Minibinder design against an ArsR family transcriptional regulator

The starting design is a 72-residue minibinder that lays two helices against its target, an ArsR family transcriptional regulator from Chloroflexota. All structures and outcomes here reflect how a prediction sees the interface, and none comes from an experiment.

Target sequence: METKPLEIEIGLLHERICSALGDPTRILILYMLSEKGMFVNELSEALNIPQSSVSRHLRILRERNLVATERQGTAVLYTLPDKRIIVALDLMREILSSQLRQEAKITSAIHNQNSSEKKE

Starting binder sequence: SSKLEELRKEWREIWRNFERRMRNLEKTLKELKKSGMPPKELRKVEMIGWAERLAQFFRELGKWLKKLKEAS

The binder's second helix makes most of the contacts. Its Ala51 and Ala55 lie around target Pro24, while Leu54 and Phe58 meet a hydrophobic surface that includes target Leu89 and Met92. From the first helix, Trp15, Phe18 and Met22 gather around target Leu96, and Arg23 forms a salt bridge with target Glu103. Every substitution is in the binder, and each round is compared with the running best, initially the starting design.

1. A55G with L68I is predicted to destabilize the complex greatly. Ala55 rests against target Gly22, Asp23 and Pro24, whereas glycine only grazes that area. Position 68 makes no lasting contact as either residue. Losing the alanine methyl group, along with its helix-favoring character, is the likelier cause, though the substitutions are not separated.

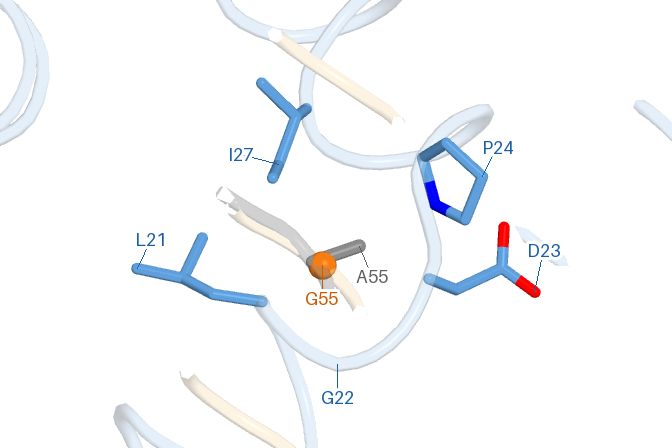
A55G near target Gly22, Asp23 and Pro24, with the old side chain in gray, the new one in orange and target residues in blue. The close-ups each come from a single predicted structure, whose polar contacts are dashed; the description keeps to bonds found in a majority of the models.

2. L54F and F58G together give a large predicted loss. The variant cannot be placed reliably on the target, so its contacts are unknown. In the starting design, Phe58 spans target Cys18, Leu21, Leu89 and Met92. Glycine would leave that hydrophobic patch uncovered, which may outweigh anything happening at position 54.

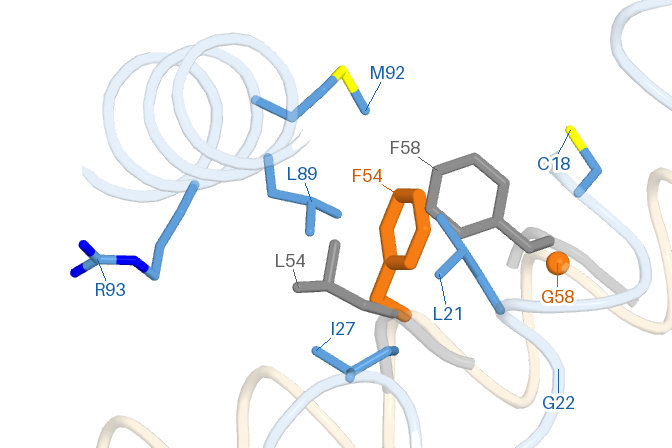
L54F and F58G with target Cys18, Leu21, Leu89, Met92 and Arg93.

3. A55M is predicted to impair binding severely. No dependable bound arrangement emerges. Ala55 lies right against the target's turn from Gly22 to Pro24, which suggests little room for a long side chain.

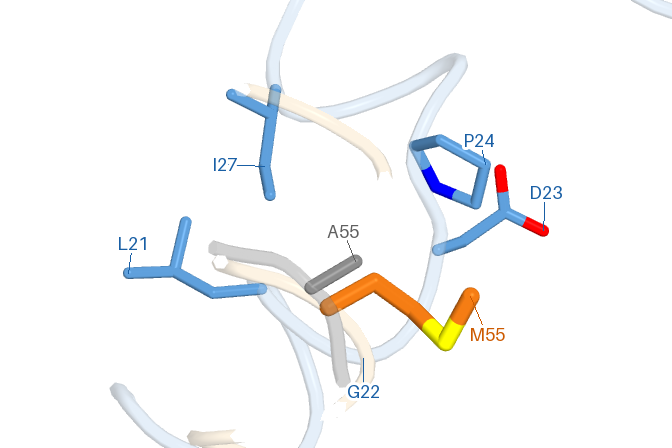
A55M beside target Gly22, Asp23 and Pro24.

4. With L54F and K69L, the design is predicted to bind more tightly and becomes the running best. Phe54 keeps the leucine's partners, target Leu89, Met92 and Arg93, and offers them a broader face, although binder Phe58 loses touch with Met92. Leu69 reaches target Glu7 and Ile10, where lysine had no lasting contact. Either added hydrophobic surface could help, and both substitutions carry forward.

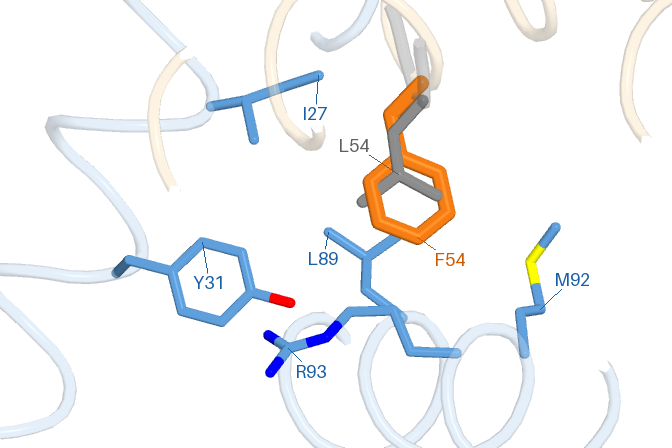
L54F with target Leu89, Met92 and Arg93.

5. Combining W50R and F54W brings a large predicted loss. Trp50 lies along target Arg93; arginine instead forms a salt bridge with target Asp90 but puts its positive charge close to Arg93. Trp54 keeps the phenylalanine's partners. The first helix also changes its contacts, with Phe18 leaving target Met92 and Met22 leaving target Leu96. Charge repulsion or crowding by the larger ring could be responsible.

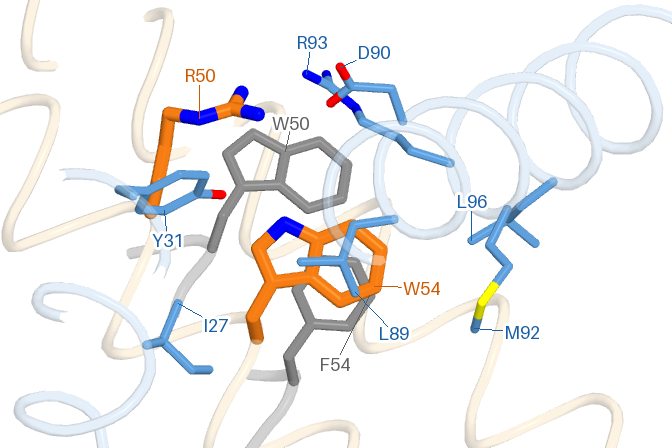
W50R and F54W with target Leu89, Asp90, Met92 and Arg93.

6. The pair F54E and L69H is predicted to bind far more weakly. Glu54 gains a salt bridge with target Arg93 but gives up Met92, and it brings a charge against Leu89. His69 only brushes target Glu7 and Ile10, and binder Ser72 loses its hydrogen bond to Glu7. The new salt bridge apparently cannot make up for replacing hydrophobic side chains at both sites.

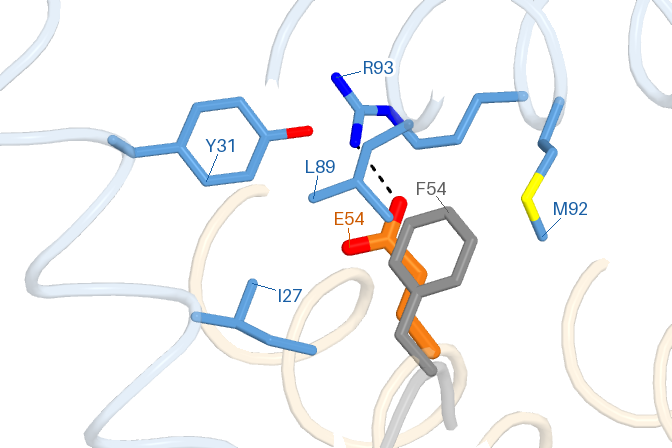
F54E with target Leu89, Met92 and Arg93.

7. F18L is predicted to stabilize the complex, and this variant takes over as the running best. Phe18 touches target Met92 and Leu96, while leucine keeps only Leu96. The contacts alone do not explain the gain; perhaps the smaller side chain fits more easily beside the binder's other hydrophobic residues.

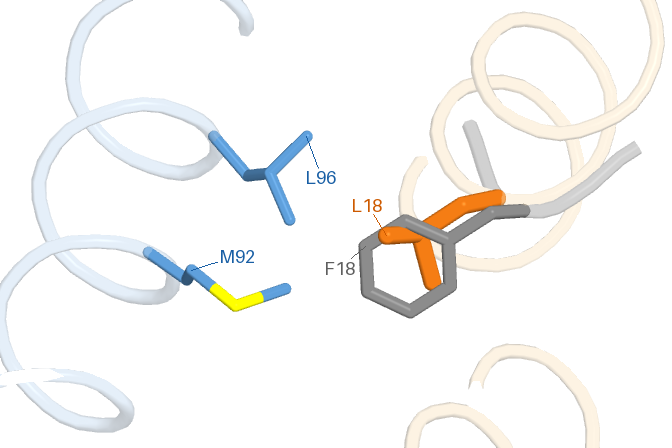
F18L with target Met92 and Leu96.

8. W50I plus S72L yields a predicted gain, and both join the running best. Ile50 stays against target Arg93 without the tryptophan's reach to Leu96. In the first helix, Trp15 picks up target Met92 and Glu19 picks up Leu96. At the binder's end, Leu72 remains against target Glu7 but lacks the serine's hydrogen bond. Less bulk at position 50 may let the first helix settle closer, though neither substitution can be credited alone.

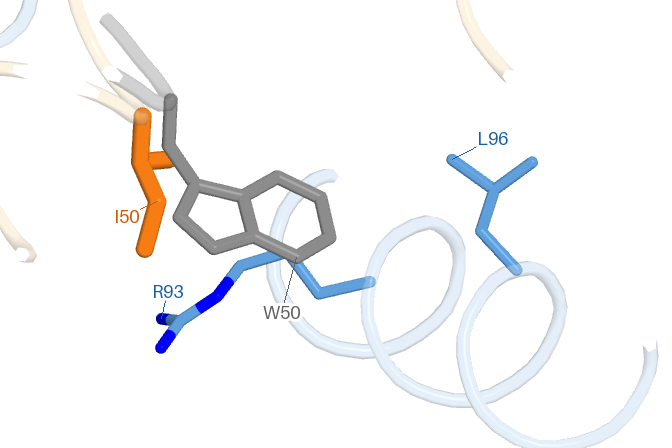
W50I with target Arg93 and Leu96.

9. E26L and F58Y are predicted to impair binding sharply. Position 26 is peripheral, skimming target Leu100 as either residue. In the running best, Phe58 contacts target Ile17, Cys18, Leu21 and Leu89, and tyrosine loses Ile17. A polar hydroxyl plausibly fits poorly in this greasy pocket, but a contribution from E26L cannot be excluded.

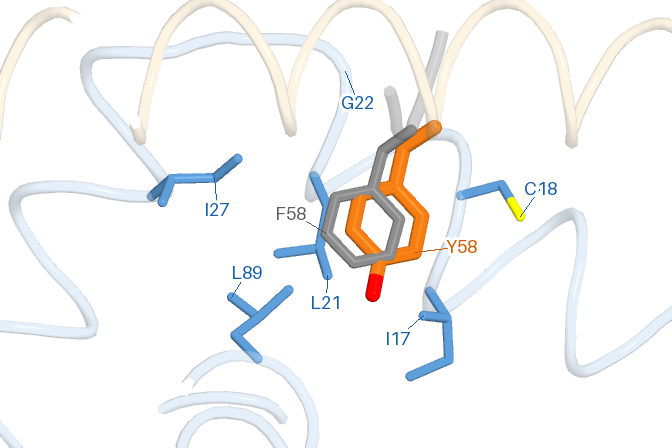
F58Y with target Ile17, Cys18, Leu21 and Leu89.

10. For A55F, the predicted loss is large. The binder no longer has a well-defined position on the target. A rigid ring where alanine meets target Gly22, Asp23 and Pro24 would probably hold the second helix away from the surface.

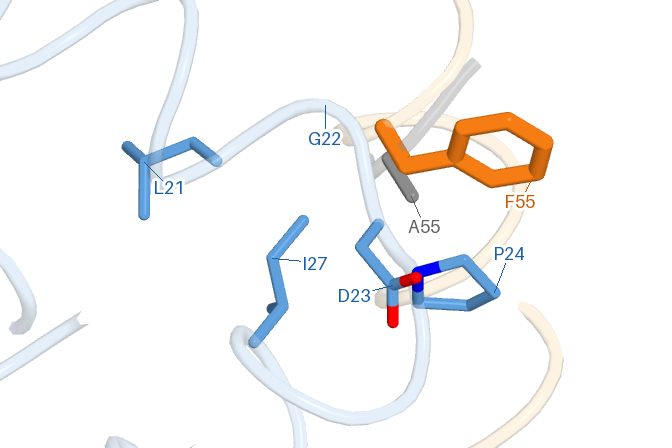
A55F beside target Gly22, Asp23 and Pro24.

11. A55M, now made in the updated running best, is again predicted to destabilize the complex greatly. This time the binder can be placed, and Met55 touches the same target residues as alanine: Gly22, Asp23 and Pro24. Binder Arg43 even moves away from the like charge of target Arg93. These contacts do not explain the loss, though strain from accommodating the longer side chain might.

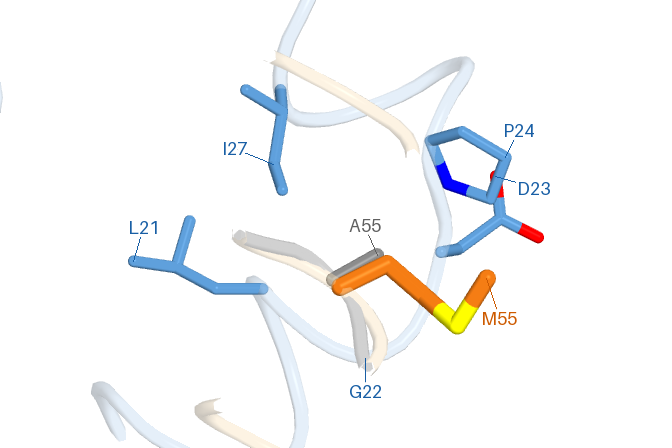
A55M with target Leu21, Gly22, Asp23, Pro24 and Ile27.

12. E19M with E46D leaves predicted binding about the same, so neither is kept. Met19 gives up the glutamate's hydrogen bond to target Gln99, removes a negative charge near target Glu103, and lies against Leu96, Gln99 and Leu100. Binder Trp15 takes up a hydrogen bond to Gln99 while losing target Met92. The shorter Asp46 loses the salt bridge with target Arg93. These effects may cancel, or each may matter little.

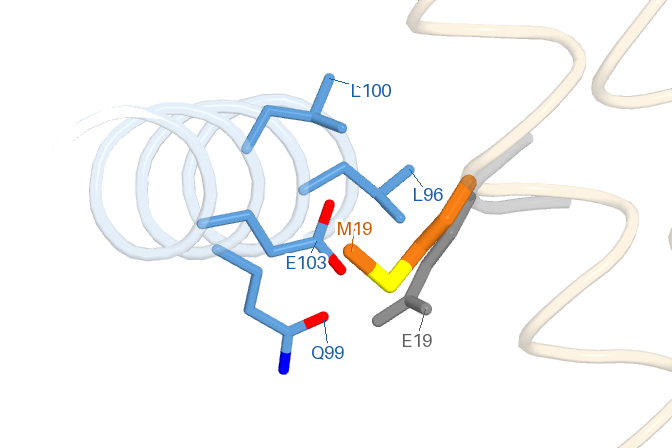
E19M with target Leu96, Gln99, Leu100 and Glu103.

13. A51K and R59M produce a large predicted loss. The prediction leaves the variant's placement uncertain. Ala51 nestles among target Pro24, Ile27 and Leu28, an unpromising site for a long, charged lysine. Arg59 donates a hydrogen bond to the backbone of target Gly22, which a methionine side chain cannot do. Either change could be damaging.

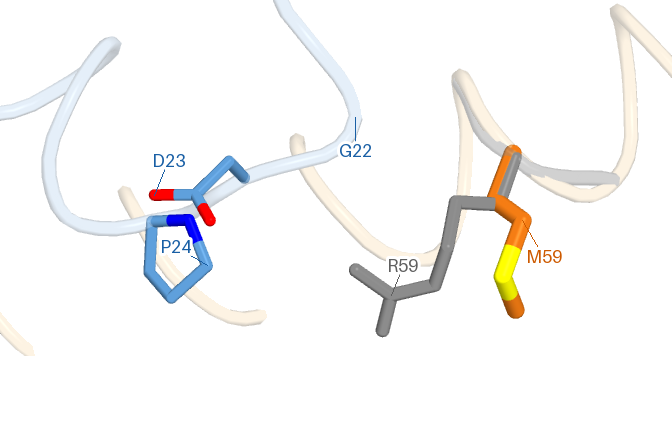
R59M, overlaid on the earlier design's pose, near target Gly22, Asp23 and Pro24.

14. The variant with M47F and K66H is predicted to bind more weakly. Phe47 meets target Tyr31 just as methionine does, so the ring adds no new partner. Lys66 lies against target His14, a contact that the shorter histidine does not maintain. That missing contact may account for the result, although a poorer fit at position 47 is also possible.

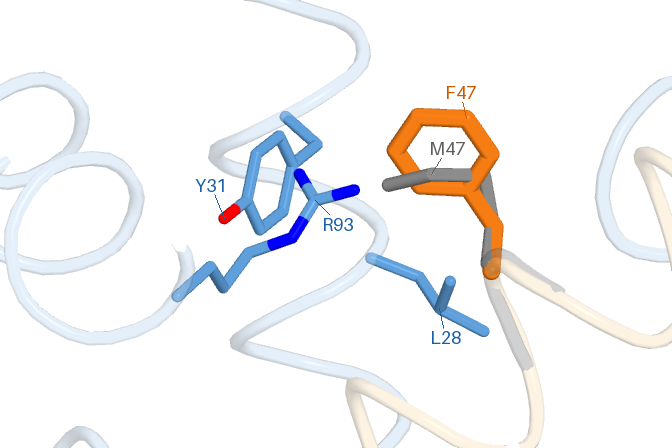
M47F with target Leu28, Tyr31 and Arg93.

15. Pairing A51K with R59L is predicted to impair binding heavily. Once more, no trustworthy arrangement is found. Leucine also cannot supply the hydrogen bond from Arg59 to target Gly22, and lysine again replaces the small residue beside target Pro24. Because this round shares both features with round 13, it cannot show which matters more.

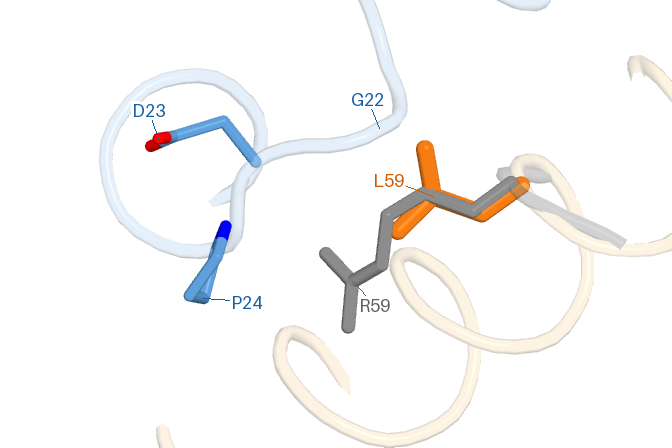
R59L, overlaid on the earlier design's pose, near target Gly22, Asp23 and Pro24.

16. R23F with A55L is predicted to destabilize the complex markedly. The variant's contacts cannot be read with confidence. Phenylalanine cannot keep the salt bridge from Arg23 to target Glu103, and leucine adds bulk against the target's Gly22 to Pro24 turn. The earlier results for methionine and phenylalanine at position 55 suggest that A55L could be enough to cause the loss.

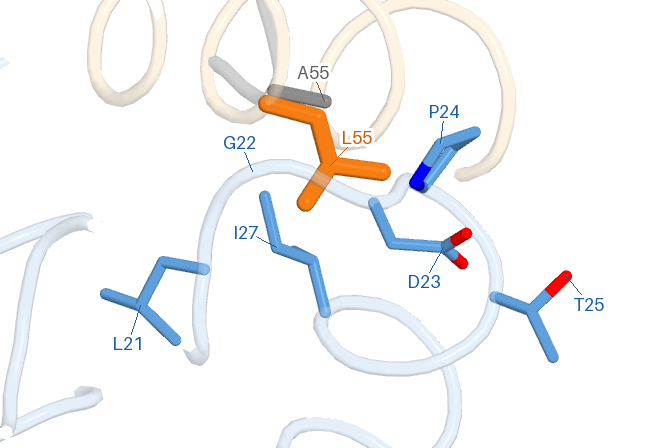
A55L, overlaid on the earlier design's pose, near target Gly22, Asp23 and Pro24.

17. I50A results in a predicted loss. Ile50 leans on target Arg93, whereas alanine makes no lasting contact, and binder Phe58 also slips off target Ile17. Position 50 seems to need enough hydrophobic bulk to reach the arginine, whose long carbon chain can serve as a packing surface.

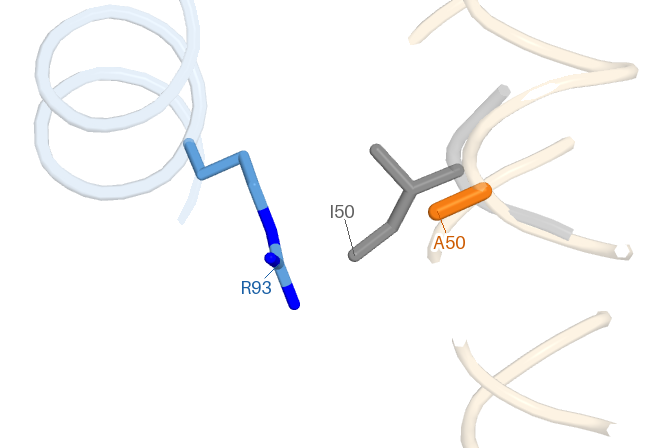
I50A beside target Arg93.

18. With F58P, the design is predicted to bind much more weakly, and its position on the target is unresolved. Proline removes the ring that fills the pocket of target Ile17, Cys18, Leu21 and Leu89. It also lacks the backbone hydrogen needed within a helix, so it may distort the binder's main contact surface.

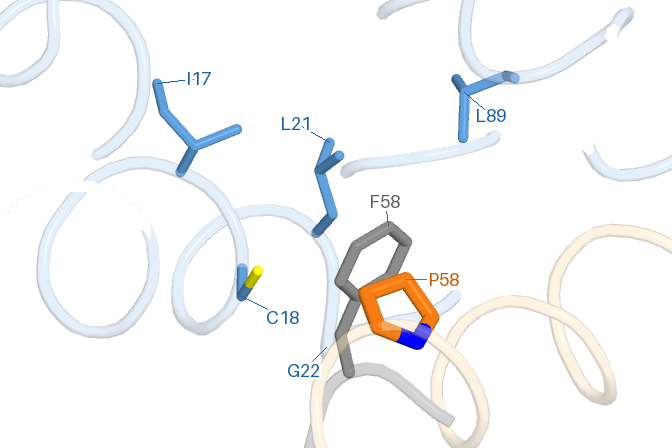
F58P with target Ile17, Cys18, Leu21 and Leu89.

The overall best is the design from round 8, carrying F18L, W50I, L54F, K69L and S72L. It is predicted to bind far more tightly than the starting design, and its interface is modelled with confidence.

Final binder sequence: SSKLEELRKEWREIWRNLERRMRNLEKTLKELKKSGMPPKELRKVEMIGIAERFAQFFRELGKWLKKLLEAL

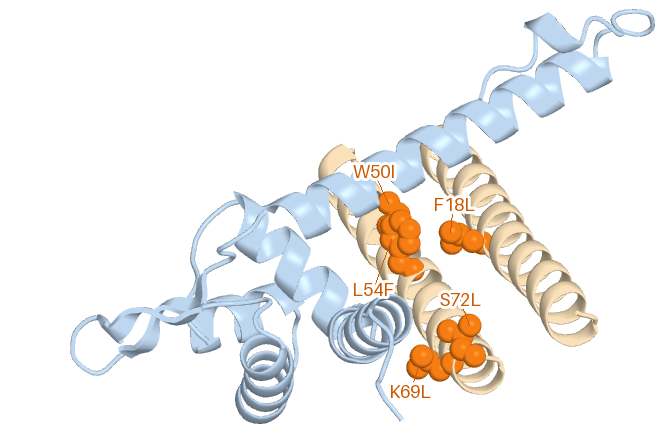
The whole final complex, with the target in pale blue, the binder in pale orange and side chains that differ from the start as orange spheres.

Against this target, the predictions favor a second helix that presents small residues around target Pro24 and larger hydrophobic ones nearby. Binder position 55 is best left as alanine, since every smaller or larger replacement comes with a large predicted loss. Phe58 suits the pocket of target Ile17, Cys18, Leu21 and Leu89, and Phe54 suits target Leu89, Met92 and Arg93. Ala51 and the backbone hydrogen bond from Arg59 are worth keeping, though they are only tested together.

Around this core, the favored design has isoleucine at 50 against target Arg93, leucine rather than phenylalanine at 18 against target Leu96, and leucines at 69 and 72 near target Glu7. It retains Met47 against target Tyr31 and Lys66 against target His14. The predictions argue against bulk at 55, against glycine, proline or tyrosine at 58, and against trading hydrophobic contact at 50 or 54 for a salt bridge, although several of these warnings rest on paired substitutions.